# Editing a nanobody against a Flavobacterium DUF4907 protein

The target is a DUF4907 domain-containing protein from Flavobacterium, or possibly one domain of it: MTTTNINTNSFWNFFQKLFLGSKQLQIVALVLFTTLFIACNKQPNTTLASIKTPTGWGYTISHNDKIIIKQSIIPVIDKNVSFRSEKDALKVGQLVIEKLNNNLSPTITKNDLNLLSIQL

The starting binder is a 120-residue nanobody: QVQLQESGGGLVQPGGSLRLSCAASGFTFDDYGMSWVRQAPGEGREWVSSIFASGGLPFYAKSVKGRFTIARDNVKNTLYLLMDSLKSDDTAVYYCAKADDYGSGPLDSWGQGTQVTVSS

The site spans target strand residues Y59, H63 and K66 through Q71, helix residues V96 and L100, and loop residues P75, V76 and N103 through I108. Numbering runs sequentially along each chain, without an antibody scheme. The structures and binding effects here may be plausible, but all are computed rather than measured.

Each mutant is made from the best design so far and compared with it. At first that is the starting nanobody, which cannot be placed reliably on the target.

## Y102→W

Binder Y102 lies in CDR3, the third binding loop, with no known partners. How does binding shift with the larger ring of tryptophan? In the prediction it hardly shifts. The placement remains uncertain, and the edit is not kept.

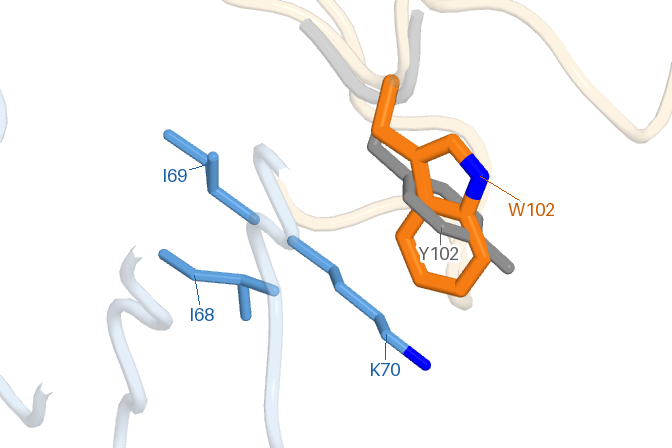
Y102→W beside target I68, I69 and K70, with the old side chain gray, the new one orange and target residues blue. Dashes in these pictures mark polar contacts in a single prediction; the text goes by what most predictions agree on, which may be fewer bonds.

## S50→L + F52→M + L57→N + F59→W

These edits rework the binder's CDR2, whose contacts are unknown. Are they likely to hurt the interaction? Yes, they are predicted to weaken it. No dependable pose emerges, and the loss cannot be traced to any one edit.

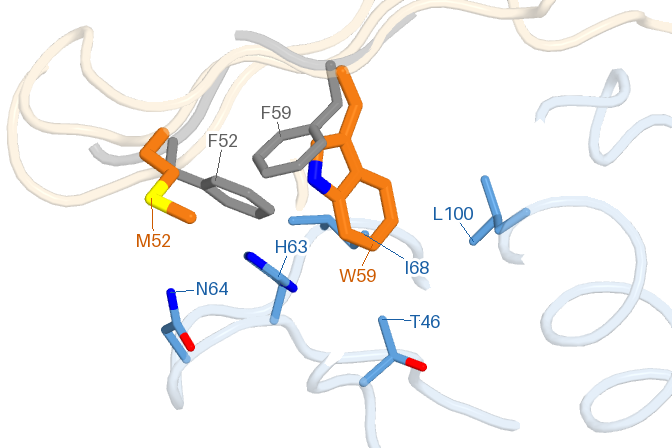
F52→M and F59→W near target H63, I68 and L100, with the old binder laid onto the new pose.

## S54→L

Binder S54 is a small polar CDR2 residue with no established contact. What happens when it becomes a hydrophobic leucine? Predicted binding stays about level. The nanobody still has no settled position, and serine stays.

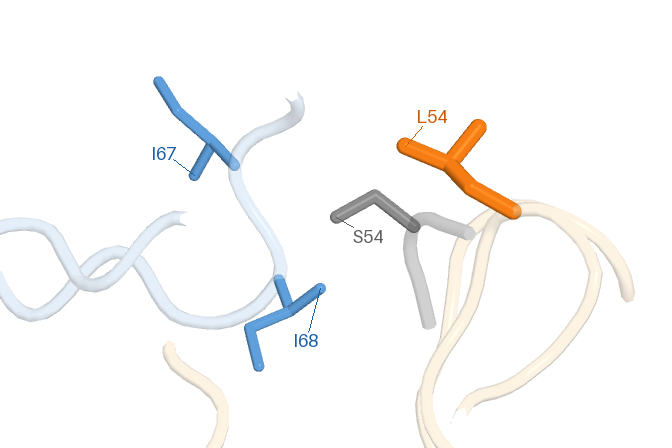
S54→L beside target I67 and I68.

## F52→I + G103→W + S104→T + G105→T

Here the binder loses a CDR2 ring and gains CDR3 bulk, all at positions with unknown partners. Which way does binding move, if at all? It is predicted to move downward. Replacing two glycines could restrict the loop, but without a trustworthy pose that is conjecture.

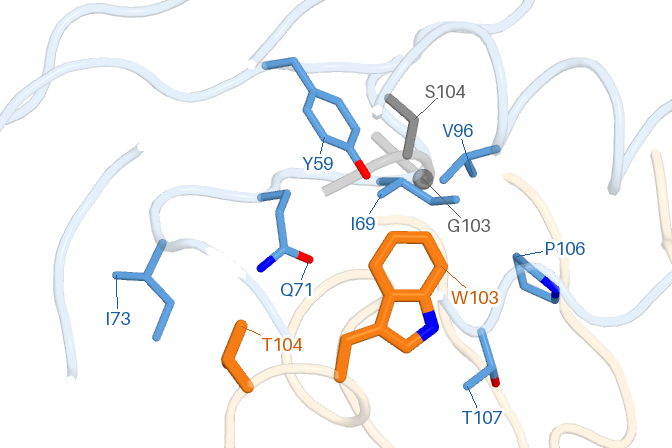
S104→T and G103→W near target Y59, Q71 and V96, with the old binder laid onto the new pose.

## S104→H

Binder S104 in CDR3, its contacts still undefined, now changes alone. Is histidine likely to do harm? Yes, the computed interaction is weaker. The ring may need more room than serine does, though the pose is too doubtful to show this.

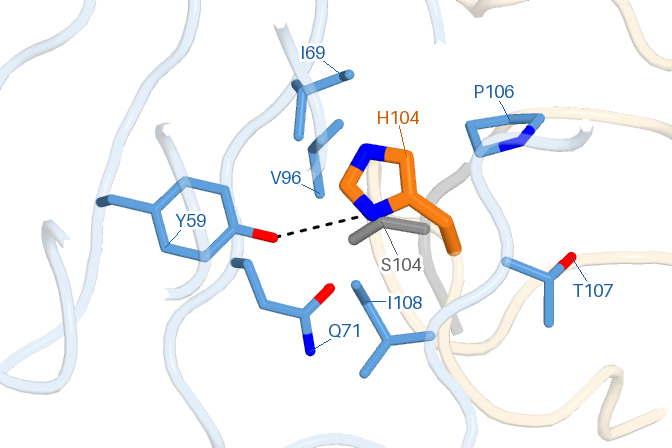
S104→H among target Y59, Q71, V96 and I108.

## S54→P + L57→D + D101→S + Y102→R

These binder edits add a proline and redistribute charge across CDR2 and CDR3, where no partners are yet established. What becomes of binding? It is expected to deteriorate. There are no reliable contacts to explain why, and the starting nanobody remains the best design so far.

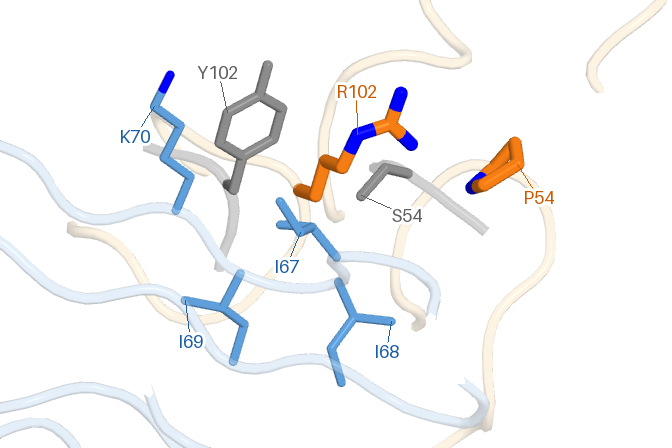
Y102→R and S54→P beside target I67 through K70.

## L57→P

Binder L57 in CDR2 has no assignable contact. How does binding shift with proline, whose ring constrains the backbone? It shifts upward in the prediction, and the edit is carried forward.

The nanobody now takes a credible pose, with P57 resting against target H63. Proline may steady CDR2 in a shape that suits the site, while offering a compact nonpolar surface to the histidine ring.

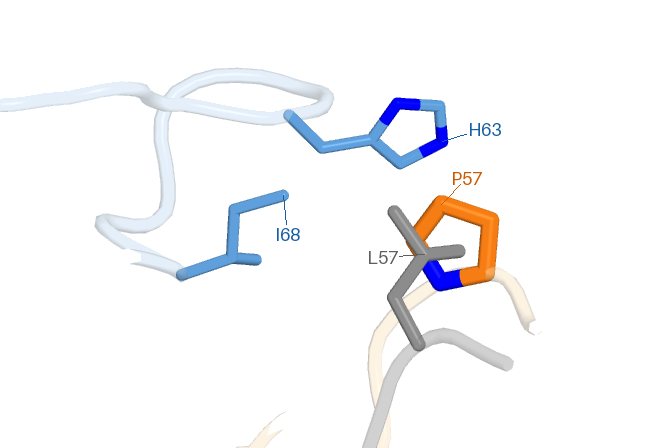
L57→P beside target H63 and I68.

## S104→N

In this pose, binder S104 hydrogen-bonds to target Y59 and Q71, lies against V96, and pairs its backbone with that of I108. Would asparagine, also polar, hurt the interaction? Yes, it is predicted to hurt badly. The defined pose disappears. Asparagine can form hydrogen bonds, but its larger amide probably fits poorly in this space.

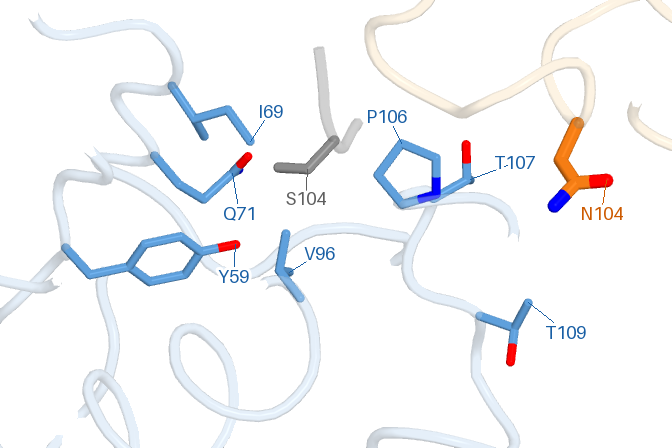
S104→N near target Y59, Q71 and V96, with the mutant laid onto the earlier design's pose.

## F52→I

Binder F52 in CDR2 nestles against target I68, I69, L100 and P106. What happens with isoleucine, another hydrophobic residue? Modelled binding deteriorates sharply, and the placement becomes unreliable. A shorter, branched side chain probably cannot span this patch as the flat ring does.

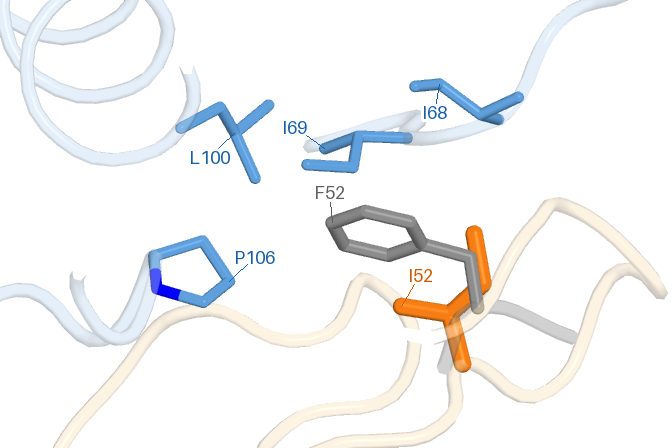
F52→I among target I68, I69, L100 and P106.

## P58→A

Binder P58 follows the new CDR2 proline and makes no lasting contact with the target. Does alanine shift binding at all? It shifts predicted binding downward, and the pose is no longer dependable. Direct contacts do not explain this, but P58 may help hold its neighbours in place.

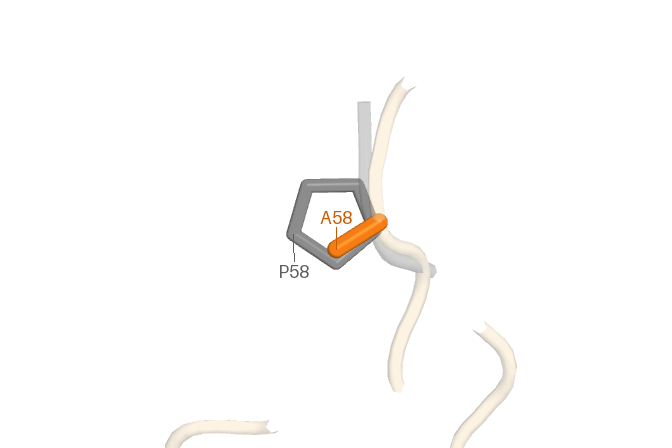
P58→A, with no target residue close enough to be drawn.

## S50→N

Binder S50, at the start of CDR2, only grazes target P106. Is asparagine likely to hurt? No, it is predicted to help. N50 makes fuller contact with target P106, so its extra reach plausibly closes a small gap. The best design so far now carries S50→N + L57→P.

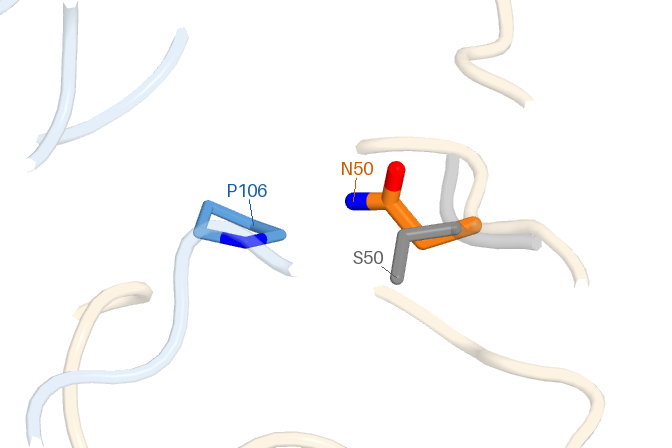
S50→N beside target P106.

## Y102→W, with N50 and P57 present

Binder Y102 now lies against target Q71 and I73, and its backbone hydrogen-bonds to that of K70. What does tryptophan do in this setting? Predicted binding falls steeply.

W102 lies along target I67, I68 and I69, without the K70 bond. Binder S104 gains contact with target I69 and V96 but loses its backbone bond to Q71, while binder K65 gains a hydrogen bond to target N103. The new contacts apparently fail to repay the lost backbone bonds.

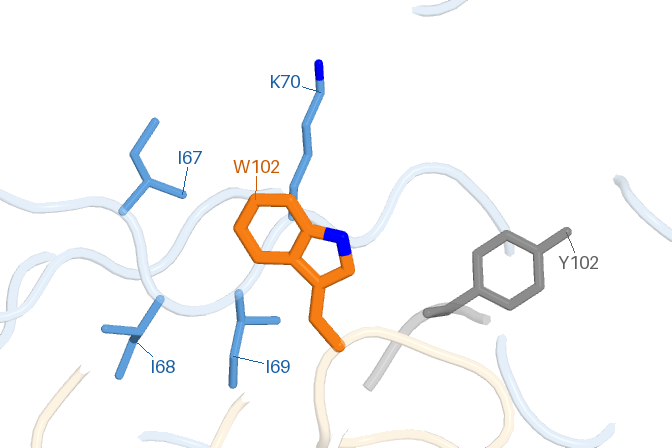
Y102→W beside target I67 through K70, with the old binder laid onto the new pose.

## S104→A

Binder S104 hydrogen-bonds to target Y59 and Q71 through its side chain, and to Q71 and I108 through its backbone. How does binding shift when alanine removes the hydroxyl? It shifts far downward in the model, leaving no reliable pose. In this design, the hydroxyl's bonds seem important for seating CDR3.

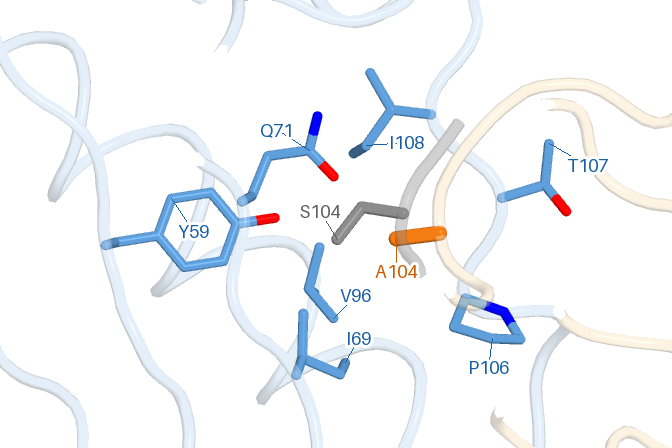
S104→A among target Y59, Q71, V96 and I108.

## L107→F

Binder L107 in CDR3 has no consistent partner on the target. Would a phenylalanine ring harm the interaction? Yes, the prediction is for weaker binding. F107 just brushes target S105 and T107, while binder Y102 loses its backbone bond with target K70. The ring may nudge the loop out of alignment for little return.

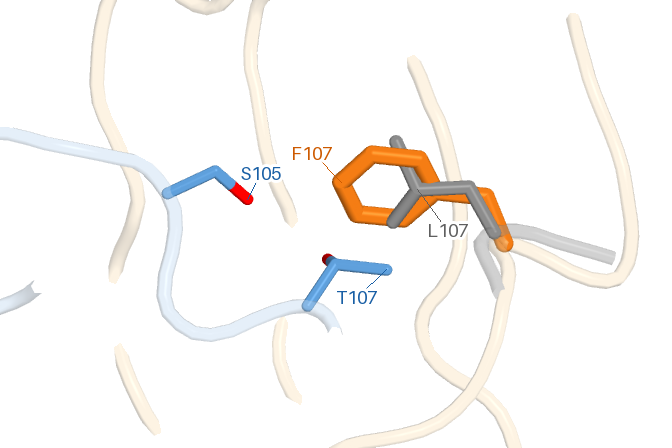
L107→F beside target S105 and T107.

## D100→S

Binder D100, also in CDR3, makes no persistent target contact. What happens when serine removes its charge? Binding is expected to deteriorate greatly.

S100 finds no partner either. Binder D101 gains a hydrogen bond to target Q71, but binder Y102 trades its contacts with target Q71 and I73 for I69 and loses the K70 backbone bond. This suggests that D100 supports the loop's shape from within.

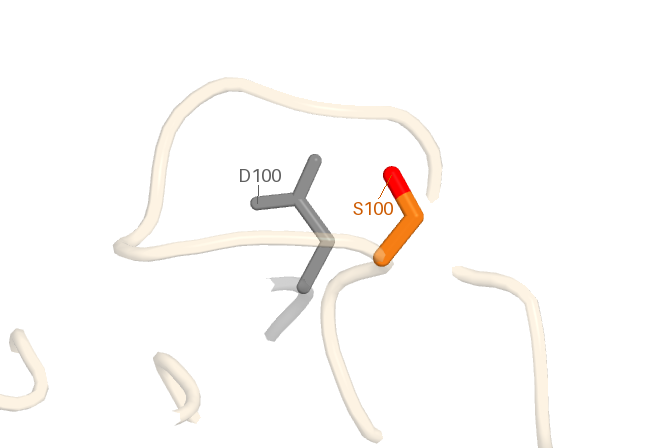
D100→S, with no target residue near enough to appear.

## F52→V + S54→Q + G56→Y + S104→V

Binder F52 covers the target's hydrophobic patch, S54 hydrogen-bonds to the backbone of target I67, G56 skims target I68, and S104 bonds to target Y59, Q71 and I108. Where does binding go when all four change? It goes far down in the prediction, and the placement becomes uncertain. The single edits at 52 and 104 make those positions suspects, but this mutant cannot separate the causes.

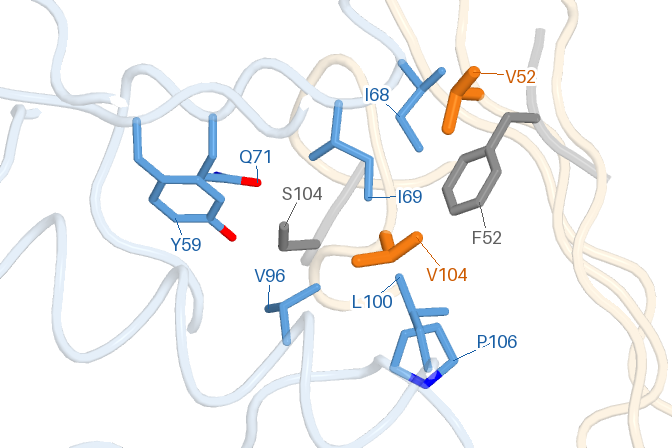
S104→V and F52→V near target Y59, I69, Q71 and L100.

## Y102→D

Binder Y102 sets its ring against target Q71 and I73 while its backbone pairs with K70. Is a short, acidic aspartate likely to hurt? Yes, the computed loss is large.

D102 makes only glancing contact with target I69 and K70. New contacts from binder S54 to target I68 and from binder K65 to target N103 do not compensate. Losing both the ring's surface and the backbone pairing is the likely cost.

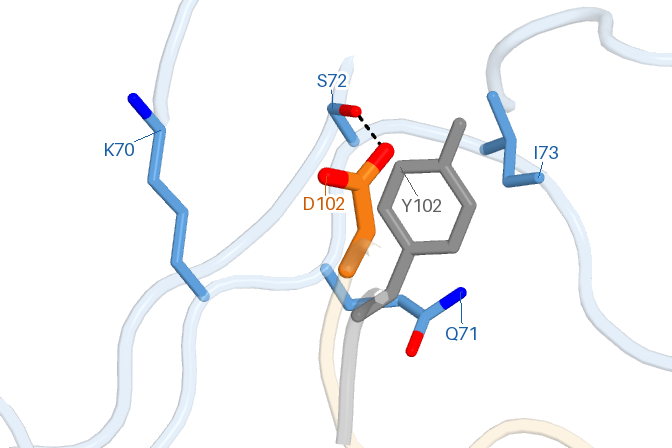
Y102→D beside target K70 through I73.

## G105→V

Binder G105 in CDR3 lightly touches target Q71, P75 and T107. What happens when valine adds a side chain there? Predicted binding worsens severely, with no trustworthy pose. The space may be too narrow, or the loop may need a bend that glycine makes more easily.

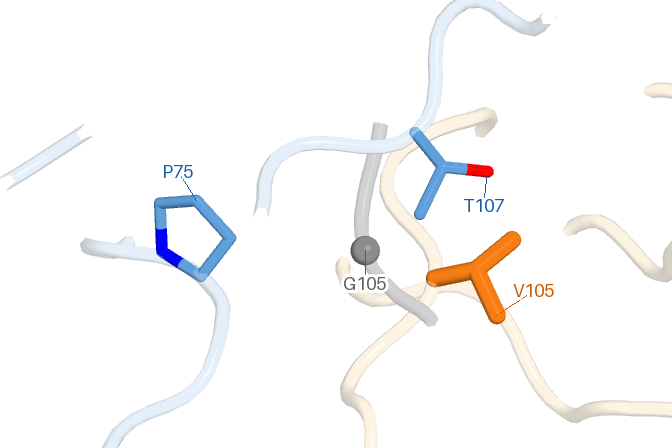
G105→V beside target P75 and T107.

## G33→H + A99→Q + Y102→W + S104→A

Binder G33 in CDR1 and A99 in CDR3 have no regular target partners. Binder Y102 engages target K70, Q71 and I73, and binder S104 bonds to target Y59, Q71 and I108. How does binding shift with these four edits? It shifts far upward in the prediction, and all four are kept.

H33 hydrogen-bonds to the backbone of target I68, and Q99 to that of target P106. W102 leans on target I67 and retains the K70 backbone bond. A104 fits against target I69 and V96 while keeping its backbone bonds to Q71 and I108. Binder S54 loses its bond to the backbone of target I67.

Y102→W and S104→A are each predicted to be very damaging alone in the same parent, so their effects depend on their company. Perhaps H33 and Q99 anchor the binder well enough to accommodate tryptophan and spare the hydroxyl, but no mutant isolates their contribution.

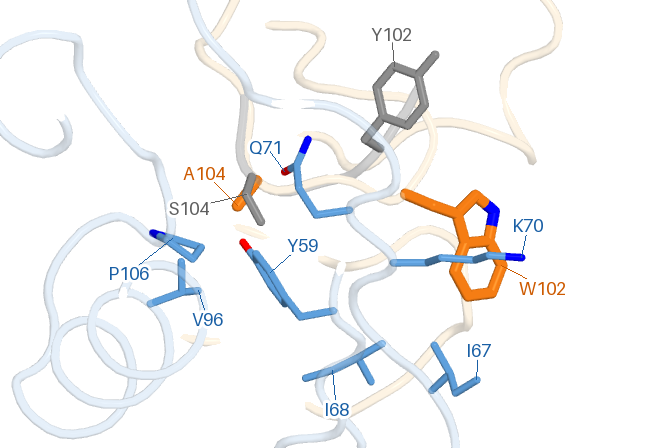
S104→A and Y102→W near target I67, K70, Q71 and V96.

## What this target wants from a binder

The best design overall carries G33→H + S50→N + L57→P + A99→Q + Y102→W + S104→A: QVQLQESGGGLVQPGGSLRLSCAASGFTFDDYHMSWVRQAPGEGREWVSNIFASGGPPFYAKSVKGRFTIARDNVKNTLYLLMDSLKSDDTAVYYCAKQDDWGAGPLDSWGQGTQVTVSS

Its modelled interface is confident, and it is predicted to bind far better than the starting nanobody.

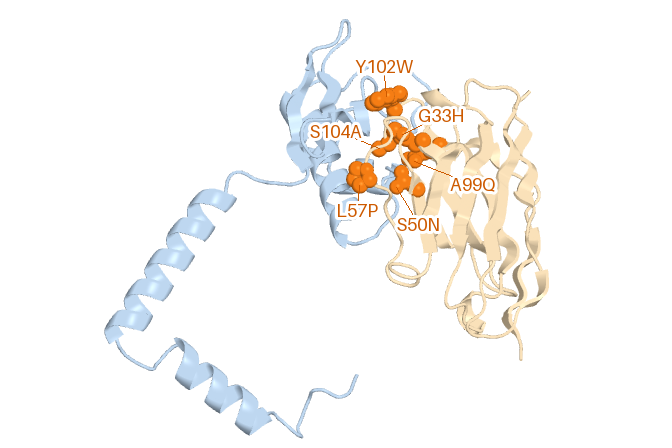
The whole final complex, with the target pale blue, the binder pale orange and side chains that differ from the start as orange spheres.

The predictions favor a binder that covers the target's hydrophobic surface and hydrogen-bonds to its backbone. In CDR2, that means an aromatic F52 against target I68, I69 and P106, a medium-sized N50 reaching target P106, and prolines at 57 and 58, the first meeting target H63.

In CDR3, they favor an aromatic residue at 102 whose backbone pairs with target K70, and a small residue at 104 whose backbone bonds to target Q71 and I108. Tryptophan and alanine are favored there only in the combination that includes H33 and Q99, polar side chains long enough to reach the target's backbone.

Unchanged residues complete the interface. Binder S54 bonds through its backbone to target K66, binder F59 meets target L100, and binder P106 meets target V76. In the binder's framework, W47 lies across target N103 through P106, while Y60 and K62 engage target N103.

The predictions argue against removing the ring at binder position 52 or 102, adding bulk at 104, 105 or 107, and trading backbone hydrogen bonds for scattered new contacts. They also favor keeping binder P58 and D100, which appear to matter even without a steady hold on the target.